Side-chain swaps in a minibinder against a Peribacillus butanolivorans protein

The starting design is a 63-residue minibinder that lays two helices against its target, a peptidoglycan-binding domain-containing protein from Peribacillus butanolivorans. All the structures and binding effects described here come from computation, not from measurement.

Target sequence: MRKVQNQLNKNNVPISVDGIFGSITLKKVKEFQMRRHLNTDRKVGPSTWTALYQTEFPYPGHVIKIGDRGMNVTRIQARLNDAGGSIKVDSIFGLKTQVKVKEFQKKFGLQVDGIVGPETWDILFNYQE

Starting design: SKEMQLFLYEQQLFKLRREIRRLPRQLENSTSEDERFTIILMIIATIAMYQYYSRKYARLRAQ

Predicted starting complex, target first:
Amino acid sequence: MRKVQNQLNKNNVPISVDGIFGSITLKKVKEFQMRRHLNTDRKVGPSTWTALYQTEFPYPGHVIKIGDRGMNVTRIQARLNDAGGSIKVDSIFGLKTQVKVKEFQKKFGLQVDGIVGPETWDILFNYQE
Amino acid sequence: SKEMQLFLYEQQLFKLRREIRRLPRQLENSTSEDERFTIILMIIATIAMYQYYSRKYARLRAQ
Repeated sequence: MRKVQNQLNKNNVPISVDGIFGSITLKKVKEFQMRRHLNTDRKVGPSTWTALYQTEFPYPGHVIKIGDRGMNVTRIQARLNDAGGSIKVDSIFGLKTQVKVKEFQKKFGLQVDGIVGPETWDILFNYQE
Repeated sequence: SKEMQLFLYEQQLFKLRREIRRLPRQLENSTSEDERFTIILMIIATIAMYQYYSRKYARLRAQ
């Protein structure tokens, strides 16, 4: 319980452990979750992942490529680092960012052009290992 | 700014997505019933935090 409450506090979520579990006792949660629900891949499998990733990260409506700057470049750089890159998140689409986009595109069978269009954007923001 | 706040919510959402992927693997590798119960509670809490930030993000985008 302390570990769980600490995690909620670290993320500044205004929900206590009591708020998460409502009227369900910890004994009942343990019995239900361990025996039937969370011990199968269905609990965190495809249907659970679909519900968790319904957040929309919309494509900005134009390609982003070498020479571009701004917050969408920051987003791309951050997502490239999530995918295993280690580039500066500096809001400047330079050669290092282009190389990492090409590596990502090759990994996912996309056109390897170093340009973030709608297909590259969609995979980059919805990427799962 | 709106764009900076959207980015900060995005960072939280992607951090929580990594935890949601990691915790089930940790659960599969755990043999202690007390540890497994703690991990299950952490999964539930992480999903709740994700839903919280997802709502905040969607509302801000809609403005």

On the binder's first helix, Glu3 and Glu10 form salt bridges with target Arg75, and Arg18 forms one with target Asp82. Between them, binder Phe7 lies over target Met71, Thr74, Arg75 and Ala78, while binder Phe14 nestles against target Phe57, Arg79 and Phe125. Farther along, the helix reaches the target's Trp49, Leu52 and Tyr53. The second helix presents largely hydrophobic side chains to the target's N-terminal region, including Leu8, Val13 and Phe21, and ends beside target residues 55 to 58.

Each round makes one or more swaps in the baseline, the best design so far, and is judged against it.

1. After p.Met4Val/p.Glu10Arg/p.Tyr50Phe, predicted binding is far worse than the baseline's. The variant has no reliable placement, so only the old contacts can guide us. Binder Met4 merely grazes target Met71, and binder Tyr50 hydrogen-bonds to target Leu52 and Thr55. The obvious suspect is binder position 10, where a positive charge now faces target Arg75 in place of a salt bridge, though the swaps cannot be separated here.

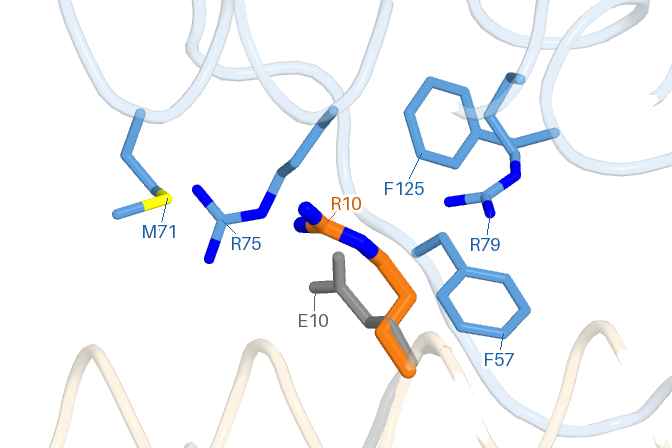
Close-up of p.Glu10Arg laid onto the baseline pose near target Phe57, Arg75 and Arg79, with the old side chain gray, the new one orange and target residues blue. Throughout, dashed lines are the polar contacts of just the one model drawn; the text counts only contacts that most of the models share.

2. If the binder undergoes p.Arg17Asn/p.Glu33Phe/p.Tyr57Leu, the complex is expected to form less readily. No dependable pose emerges. In the baseline, binder Arg17 rests on target Tyr53 and hydrogen-bonds to the backbone of target Phe125, and binder Tyr57 covers target Thr55 and Phe57. Smaller side chains could leave either patch underfilled. Binder Glu33 has no lasting contact to lose.

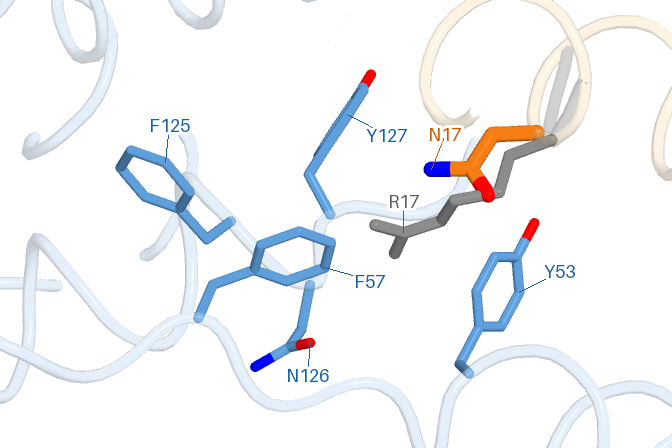
p.Arg17Asn laid onto the baseline pose, with target Tyr53, Phe57 and Phe125.

3. For binding to the target, p.Ile44Leu is predicted to be neutral. Binder Ile44 leans on target Phe21; leucine keeps that contact and also reaches target Phe32. This aromatic patch apparently accepts either branching pattern, and the extra contact brings no clear gain.

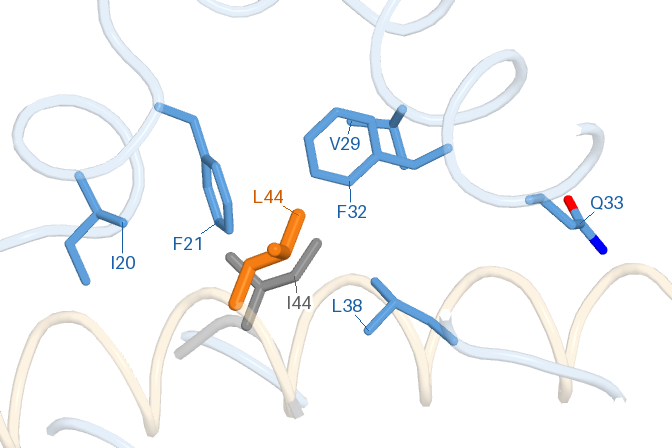
p.Ile44Leu beside target Phe21, Val29 and Phe32.

4. The p.Met42Gln variant binds about as well in the model. Binder Met42 only brushes target Val4, and glutamine makes no consistent contact. Although the pose shifts, so marginal a position seems able to take a polar side chain at little cost.

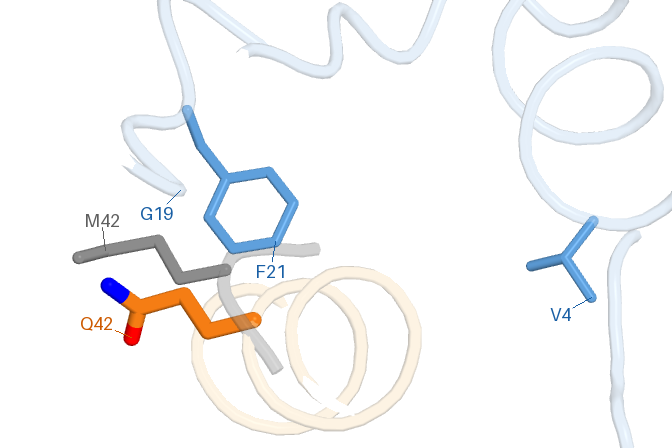
p.Met42Gln near target Val4, Gly19 and Phe21.

5. The computed effect of p.Glu10Asp/p.Ile20Leu on binding is strongly detrimental. Conservative as both swaps look, the binder's position becomes uncertain. Aspartate keeps the charge of binder Glu10 but is one methylene shorter, perhaps too short to lie along target Phe57 and pair with target Arg75. Leucine also reshapes binder Ile20 where it meets target Trp49 and Leu52, so either could be responsible.

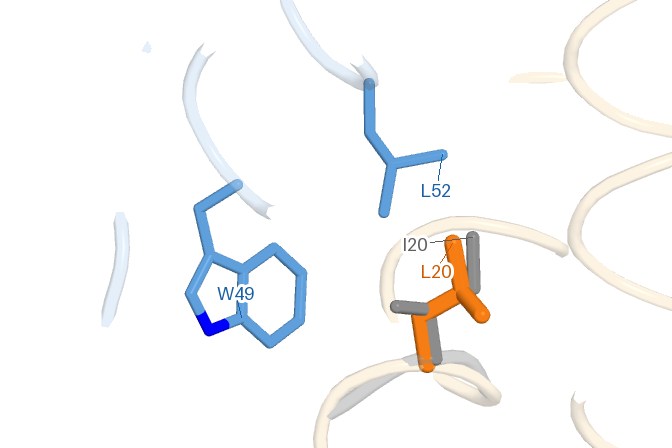
p.Ile20Leu laid onto the baseline pose, with target Trp49 and Leu52.

6. With p.Glu10Gln/p.Arg18Ala, modelled binding falls far below that of the baseline. Glutamine preserves the length of binder Glu10 but not the charge that pairs with target Arg75, and alanine removes binder Arg18's salt bridge to target Asp82. No trustworthy pose remains. Lost charge pairing is a plausible cause, though the blame cannot be apportioned.

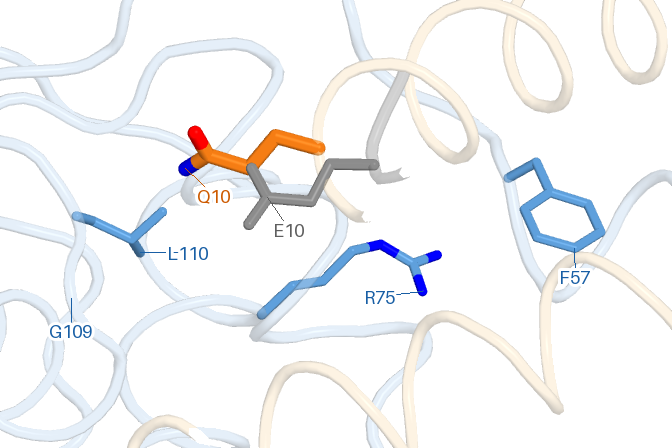
p.Glu10Gln with target Phe57 and Arg75.

7. A binder carrying p.Glu10Gln/p.Phe14Leu/p.Tyr53Ser is predicted to form the complex much less readily. Its placement is unresolved. Besides neutralizing binder Glu10, the swaps remove the binder Phe14 ring from among target Phe57, Arg79 and Phe125, and the binder Tyr53 ring from target Asn11 and Val13. Glu10 is the common thread with rounds 1, 5 and 6, but it is never changed alone.

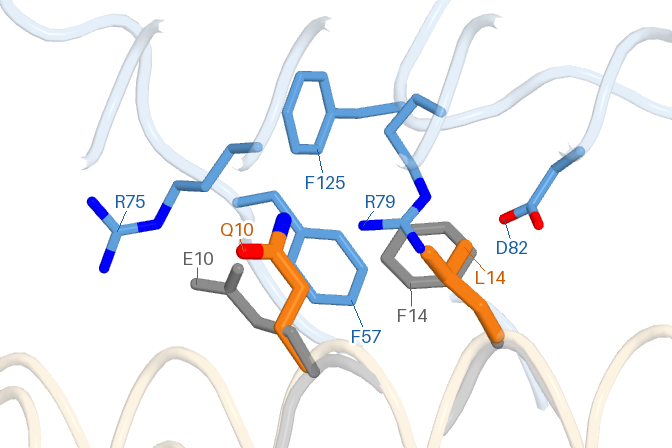
p.Phe14Leu and p.Glu10Gln laid onto the baseline pose, with target Phe57, Arg75, Arg79 and Phe125.

8. For binding, p.Leu6Asp/p.Phe7Tyr/p.Glu33Met is computed to be highly detrimental. Again the model cannot settle the binder. Its Leu6 only skims target Arg75 and its Glu33 makes no regular contact, which draws attention to Phe7. An added hydroxyl may fit poorly against target Met71, Thr74, Arg75 and Ala78, although aspartate, a weak helix former, could also unsettle the first helix.

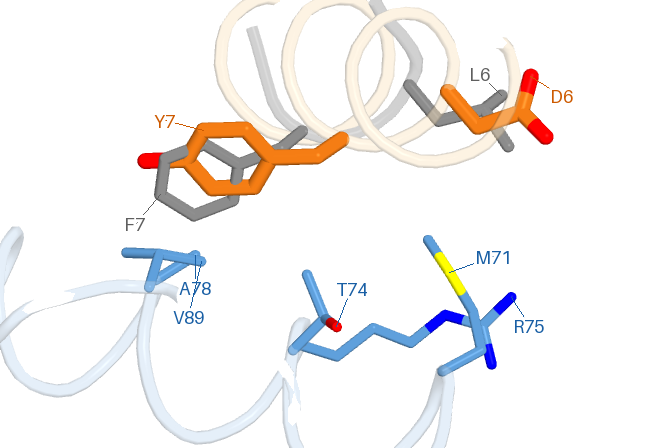
p.Phe7Tyr and p.Leu6Asp near target Met71, Thr74, Arg75 and Ala78.

9. The p.Phe14Ile variant is predicted to bind the target worse. This swap stands alone, so the loss of a well-defined pose traces to binder position 14. Hydrophobicity is evidently not enough: a flat ring probably fits among target Phe57, Phe125 and the stem of Arg79 in a way that a smaller, branched side chain cannot.

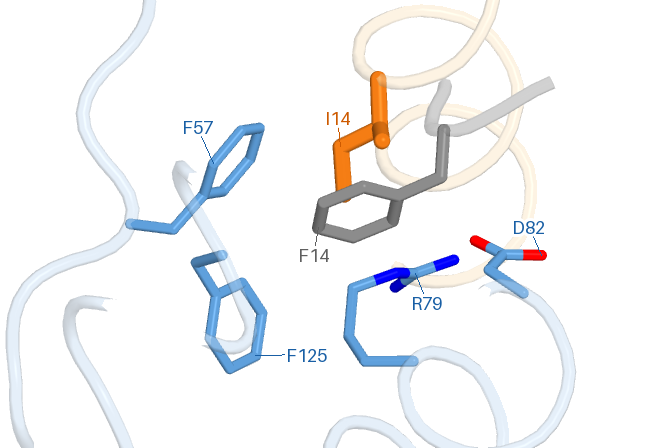
p.Phe14Ile with target Phe57, Arg79 and Phe125.

10. The modelled effect of p.Phe7Trp/p.Phe14Tyr/p.Glu33Asp on binding is severely unfavorable. Both binder phenylalanines stay aromatic, yet no convincing pose survives. Tryptophan may crowd the surface around target Thr74 and Ala78, and tyrosine brings a hydroxyl toward target Phe57 and Phe125. With rounds 7 to 9, this suggests sites closely matched to phenylalanine, though neither swap is isolated here.

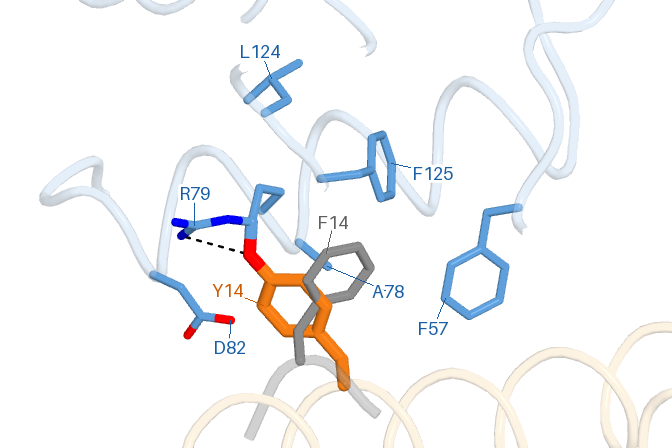
p.Phe14Tyr among target Phe57, Arg79, Asp82 and Phe125.

11. After p.Arg18Asp, predicted binding is much poorer than the baseline's. Binder Arg18 pairs with target Asp82, and the swap would set a carboxylate opposite another carboxylate. The complex loses its definition. A need for positive charge here would explain this and also fit the alanine in round 6.

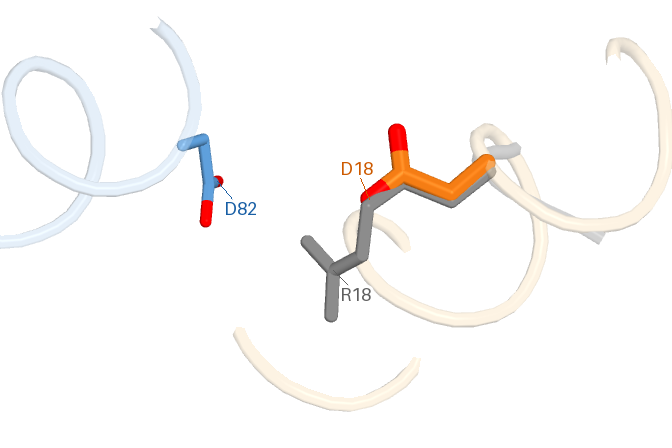
p.Arg18Asp laid onto the baseline pose, opposite target Asp82.

12. If the binder undergoes p.Glu3Ala, the complex is expected to form far less readily. Alanine cannot keep binder Glu3's salt bridge to target Arg75, and the model finds no secure arrangement. Glu3 sits at the tip of the helix and looks dispensable, but target Arg75 seems to need it alongside binder Glu10.

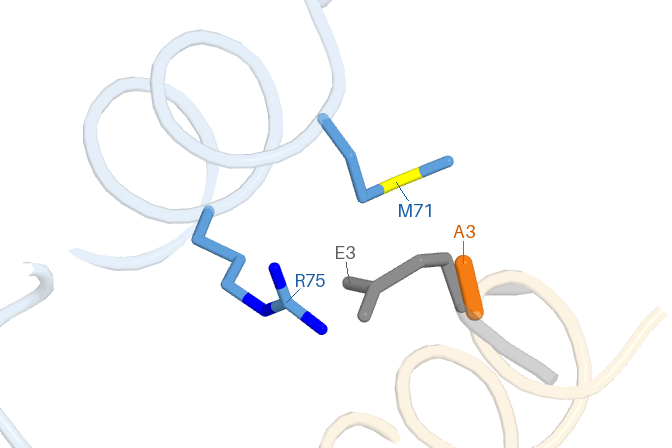
p.Glu3Ala laid onto the baseline pose, with target Met71 and Arg75.

13. For binding to the target, p.Ile44Leu/p.Met49Ile/p.Ala58Glu is predicted to be beneficial. Binder Leu44 now meets target Val29 instead of Phe21, and binder Ile49 keeps target Leu8 while giving up Asn11 and Val13. Binder Glu58 hydrogen-bonds to the backbone of target Glu56, which alanine's side chain cannot do. Elsewhere, binder Arg21 gains a salt bridge with target Glu129, and binder Met42 settles against target Val4. Since p.Ile44Leu alone is neutral, the gain probably involves the other swaps or the combination. All three enter the baseline.

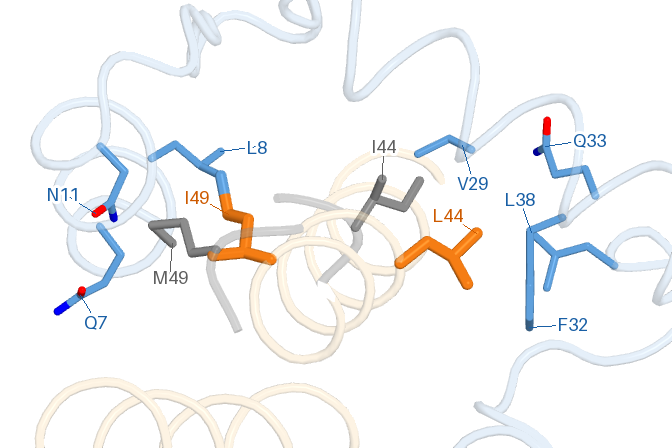
p.Ile44Leu and p.Met49Ile with target Leu8, Asn11, Val29 and Phe32.

14. The p.Gln11His/p.Phe37Tyr/p.Glu58Lys variant binds worse in the model. Binder Gln11's hydrogen bond to target Arg79 dwindles to a glancing contact, and binder Tyr37 only brushes target Gln33. Binder Lys58 leans on target Thr55 and forgoes the bond to the target Glu56 backbone. The pose shifts, adding contacts with target Val4, Leu8 and Val13 but pulling binder Ile49 off target Leu8. The lost hydrogen bonds may outweigh the new packing.

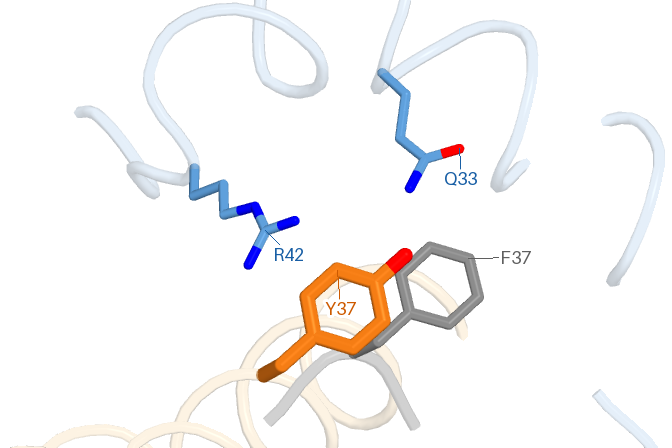
p.Phe37Tyr near target Gln33 and Arg42.

15. The computed effect of p.Met4Val/p.Arg17Trp/p.Arg21Phe on binding is neutral. Binder Trp17 hydrogen-bonds to target Tyr53 and spreads across target Phe57, Arg75, Ala78, Arg79 and Phe125. Binder Phe21 trades the salt bridge with target Glu129 for packing against target Tyr53, Arg79, Phe125 and Tyr127, while binder Val4 stays clear. As the pose shifts, however, binder Phe7 leaves target Met71, Thr74 and Arg75, and binder Leu13 and Phe14 move toward that patch. Gains and losses seem to cancel, and the baseline stays.

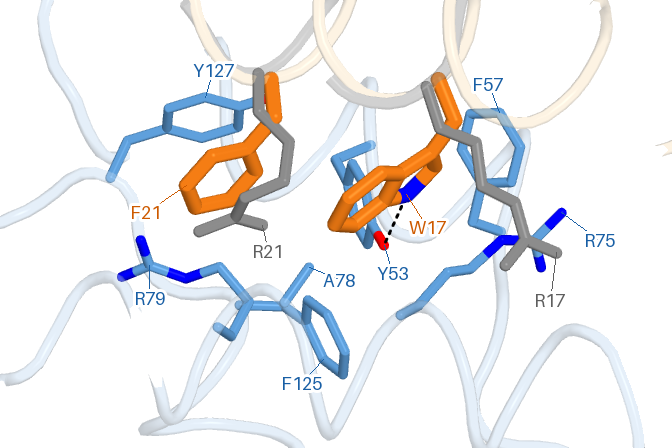
p.Arg17Trp and p.Arg21Phe, with the old binder laid onto the new pose, among target Tyr53, Phe57, Arg79, Phe125 and Tyr127.

16. With p.Arg17Ile/p.Arg21Lys/p.Leu41Met, predicted binding is far weaker than the baseline's. No clear pose is found. In the baseline, binder Arg17 lies against target Tyr53, binder Arg21 pairs with target Glu129, and binder Leu41 touches target Phe21. Unlike the rings of round 15, isoleucine and lysine offer no flat group in place of a guanidinium, which may matter on this aromatic surface. Methionine could contribute too.

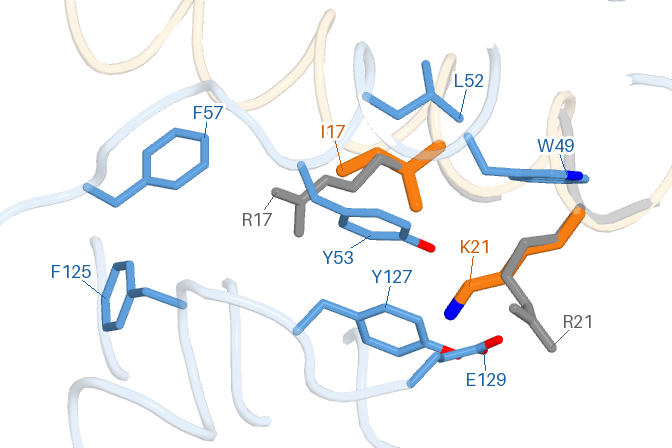
p.Arg17Ile and p.Arg21Lys laid onto the baseline pose, with target Tyr53, Phe125 and Glu129.

17. A binder carrying p.Pro24Glu/p.Leu44Met is expected to form the complex more readily. Both positions keep their partners, binder Glu24 against target Trp49 and binder Met44 against target Val29. The pose shifts, bringing binder Ala48 and Tyr52 onto target Ile20 and Val13, but breaking binder Arg21's salt bridge to target Glu129 and moving binder Arg18 near the like-charged target Arg79. These contacts do not readily explain the gain. Removing a helical proline may help, as may methionine's flexibility. Both swaps are carried forward.

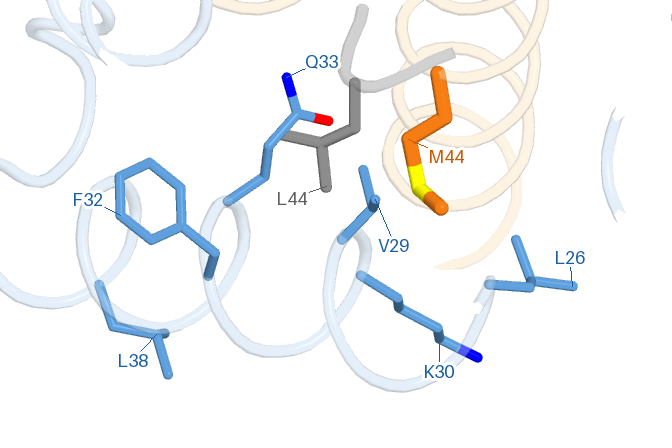
p.Leu44Met near target Leu26, Val29, Phe32 and Gln33.

18. For binding to the target, p.Tyr50Phe is predicted to be beneficial. Without its hydroxyl, binder residue 50 loses a hydrogen bond to target Thr55 and leaves target Trp49, lying instead along target Tyr53, Gln54 and Thr55. Binder Arg21 picks up target Tyr53 and Gln128, and binder Leu41 reaches target Met1, though binder Tyr57 slips off target Thr55. The plain ring probably seats better. The swap joins the baseline, and it now looks an unlikely culprit in round 1, albeit in a different background.

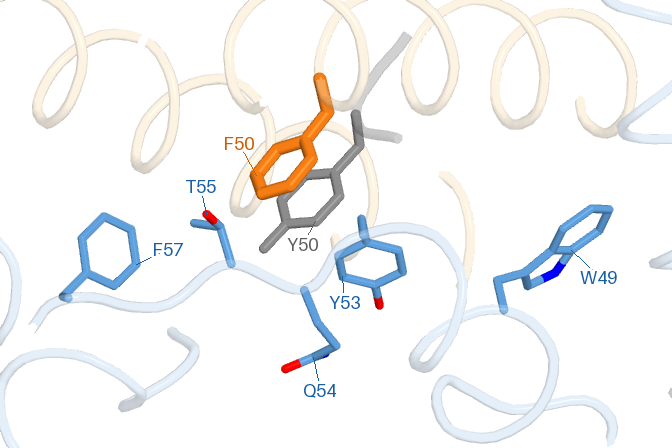
p.Tyr50Phe with target Trp49, Tyr53, Gln54 and Thr55.

19. The p.Arg17Lys variant is modelled to bind the target far worse. Binder Arg17 rests against target Tyr53 and Asn126 and hydrogen-bonds to the target Phe125 backbone, despite the nearby positive charge of target Arg79. Lysine only skirts target Tyr53, Gln54 and Gln128, and binder Arg21 loses its packing on target Tyr53. Charge alone is insufficient. A long, flat, hydrogen-bonding group would account for arginine here, for the tolerated tryptophan, and for the poorer variants containing asparagine or isoleucine.

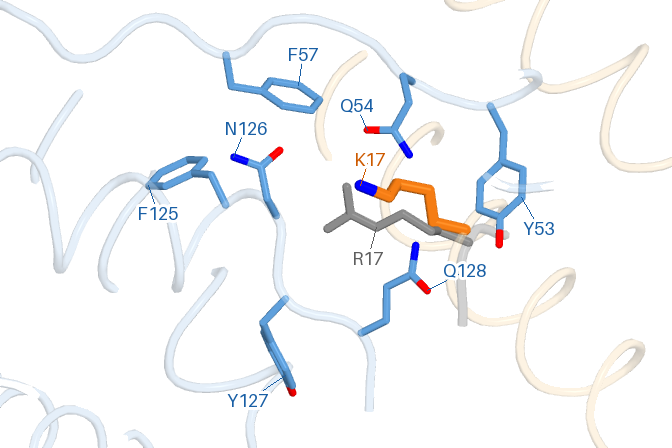
p.Arg17Lys among target Tyr53, Gln54, Phe125, Asn126 and Gln128.

The best design overall comes from round 18 and differs from the start by p.Pro24Glu/p.Ile44Met/p.Met49Ile/p.Tyr50Phe/p.Ala58Glu. Its predicted binding is far better than the starting design's, and its interface is modelled with confidence.

Final design: SKEMQLFLYEQQLFKLRREIRRLERQLENSTSEDERFTIILMIMATIAIFQYYSRKYERLRAQ

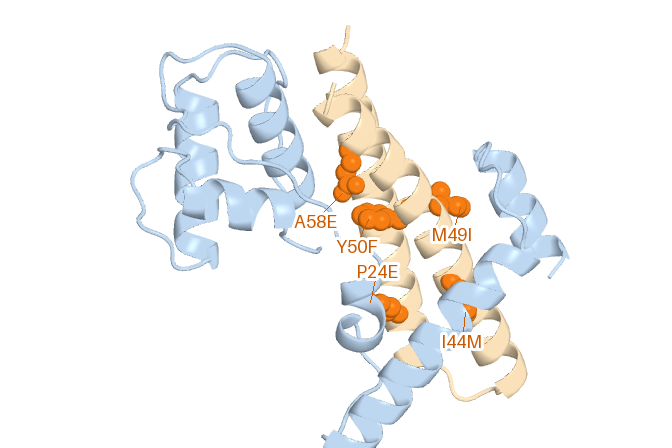
The whole final complex, with the target pale blue, the binder pale orange and the side chains that differ from the start as orange spheres.

The predictions favor a first helix that matches this target closely in charge and shape. Target Arg75 wants binder Glu3 and probably Glu10, and target Asp82 wants binder Arg18, which in the final design also pairs with target Glu129. Phenylalanine is favored at binder position 14, among target Phe57, Arg79 and Phe125, and less certainly at position 7, over target Met71 and Ala78. Binder positions 17 and 21 are best left as arginines beside target Tyr53; aromatic replacements there only break even.

On the second helix, the predictions favor hydrophobic side chains and leave more latitude. Binder Phe50 suits target residues 53 to 55. In the final model, binder Ile40, Ile43, Met44 and Ile47 gather around target Trp49, and binder Ile49 meets target Leu8 and Val13. Met44, Ile49, Glu24 and Glu58 all enter the binder in combinations, so their individual worth is uncertain, and Glu58 has no steady contact in the final complex.

What the predictions argue against is neutralizing or reversing the first helix's salt bridges, reshaping its Phe7 and Phe14, and treating lysine as a stand-in for Arg17.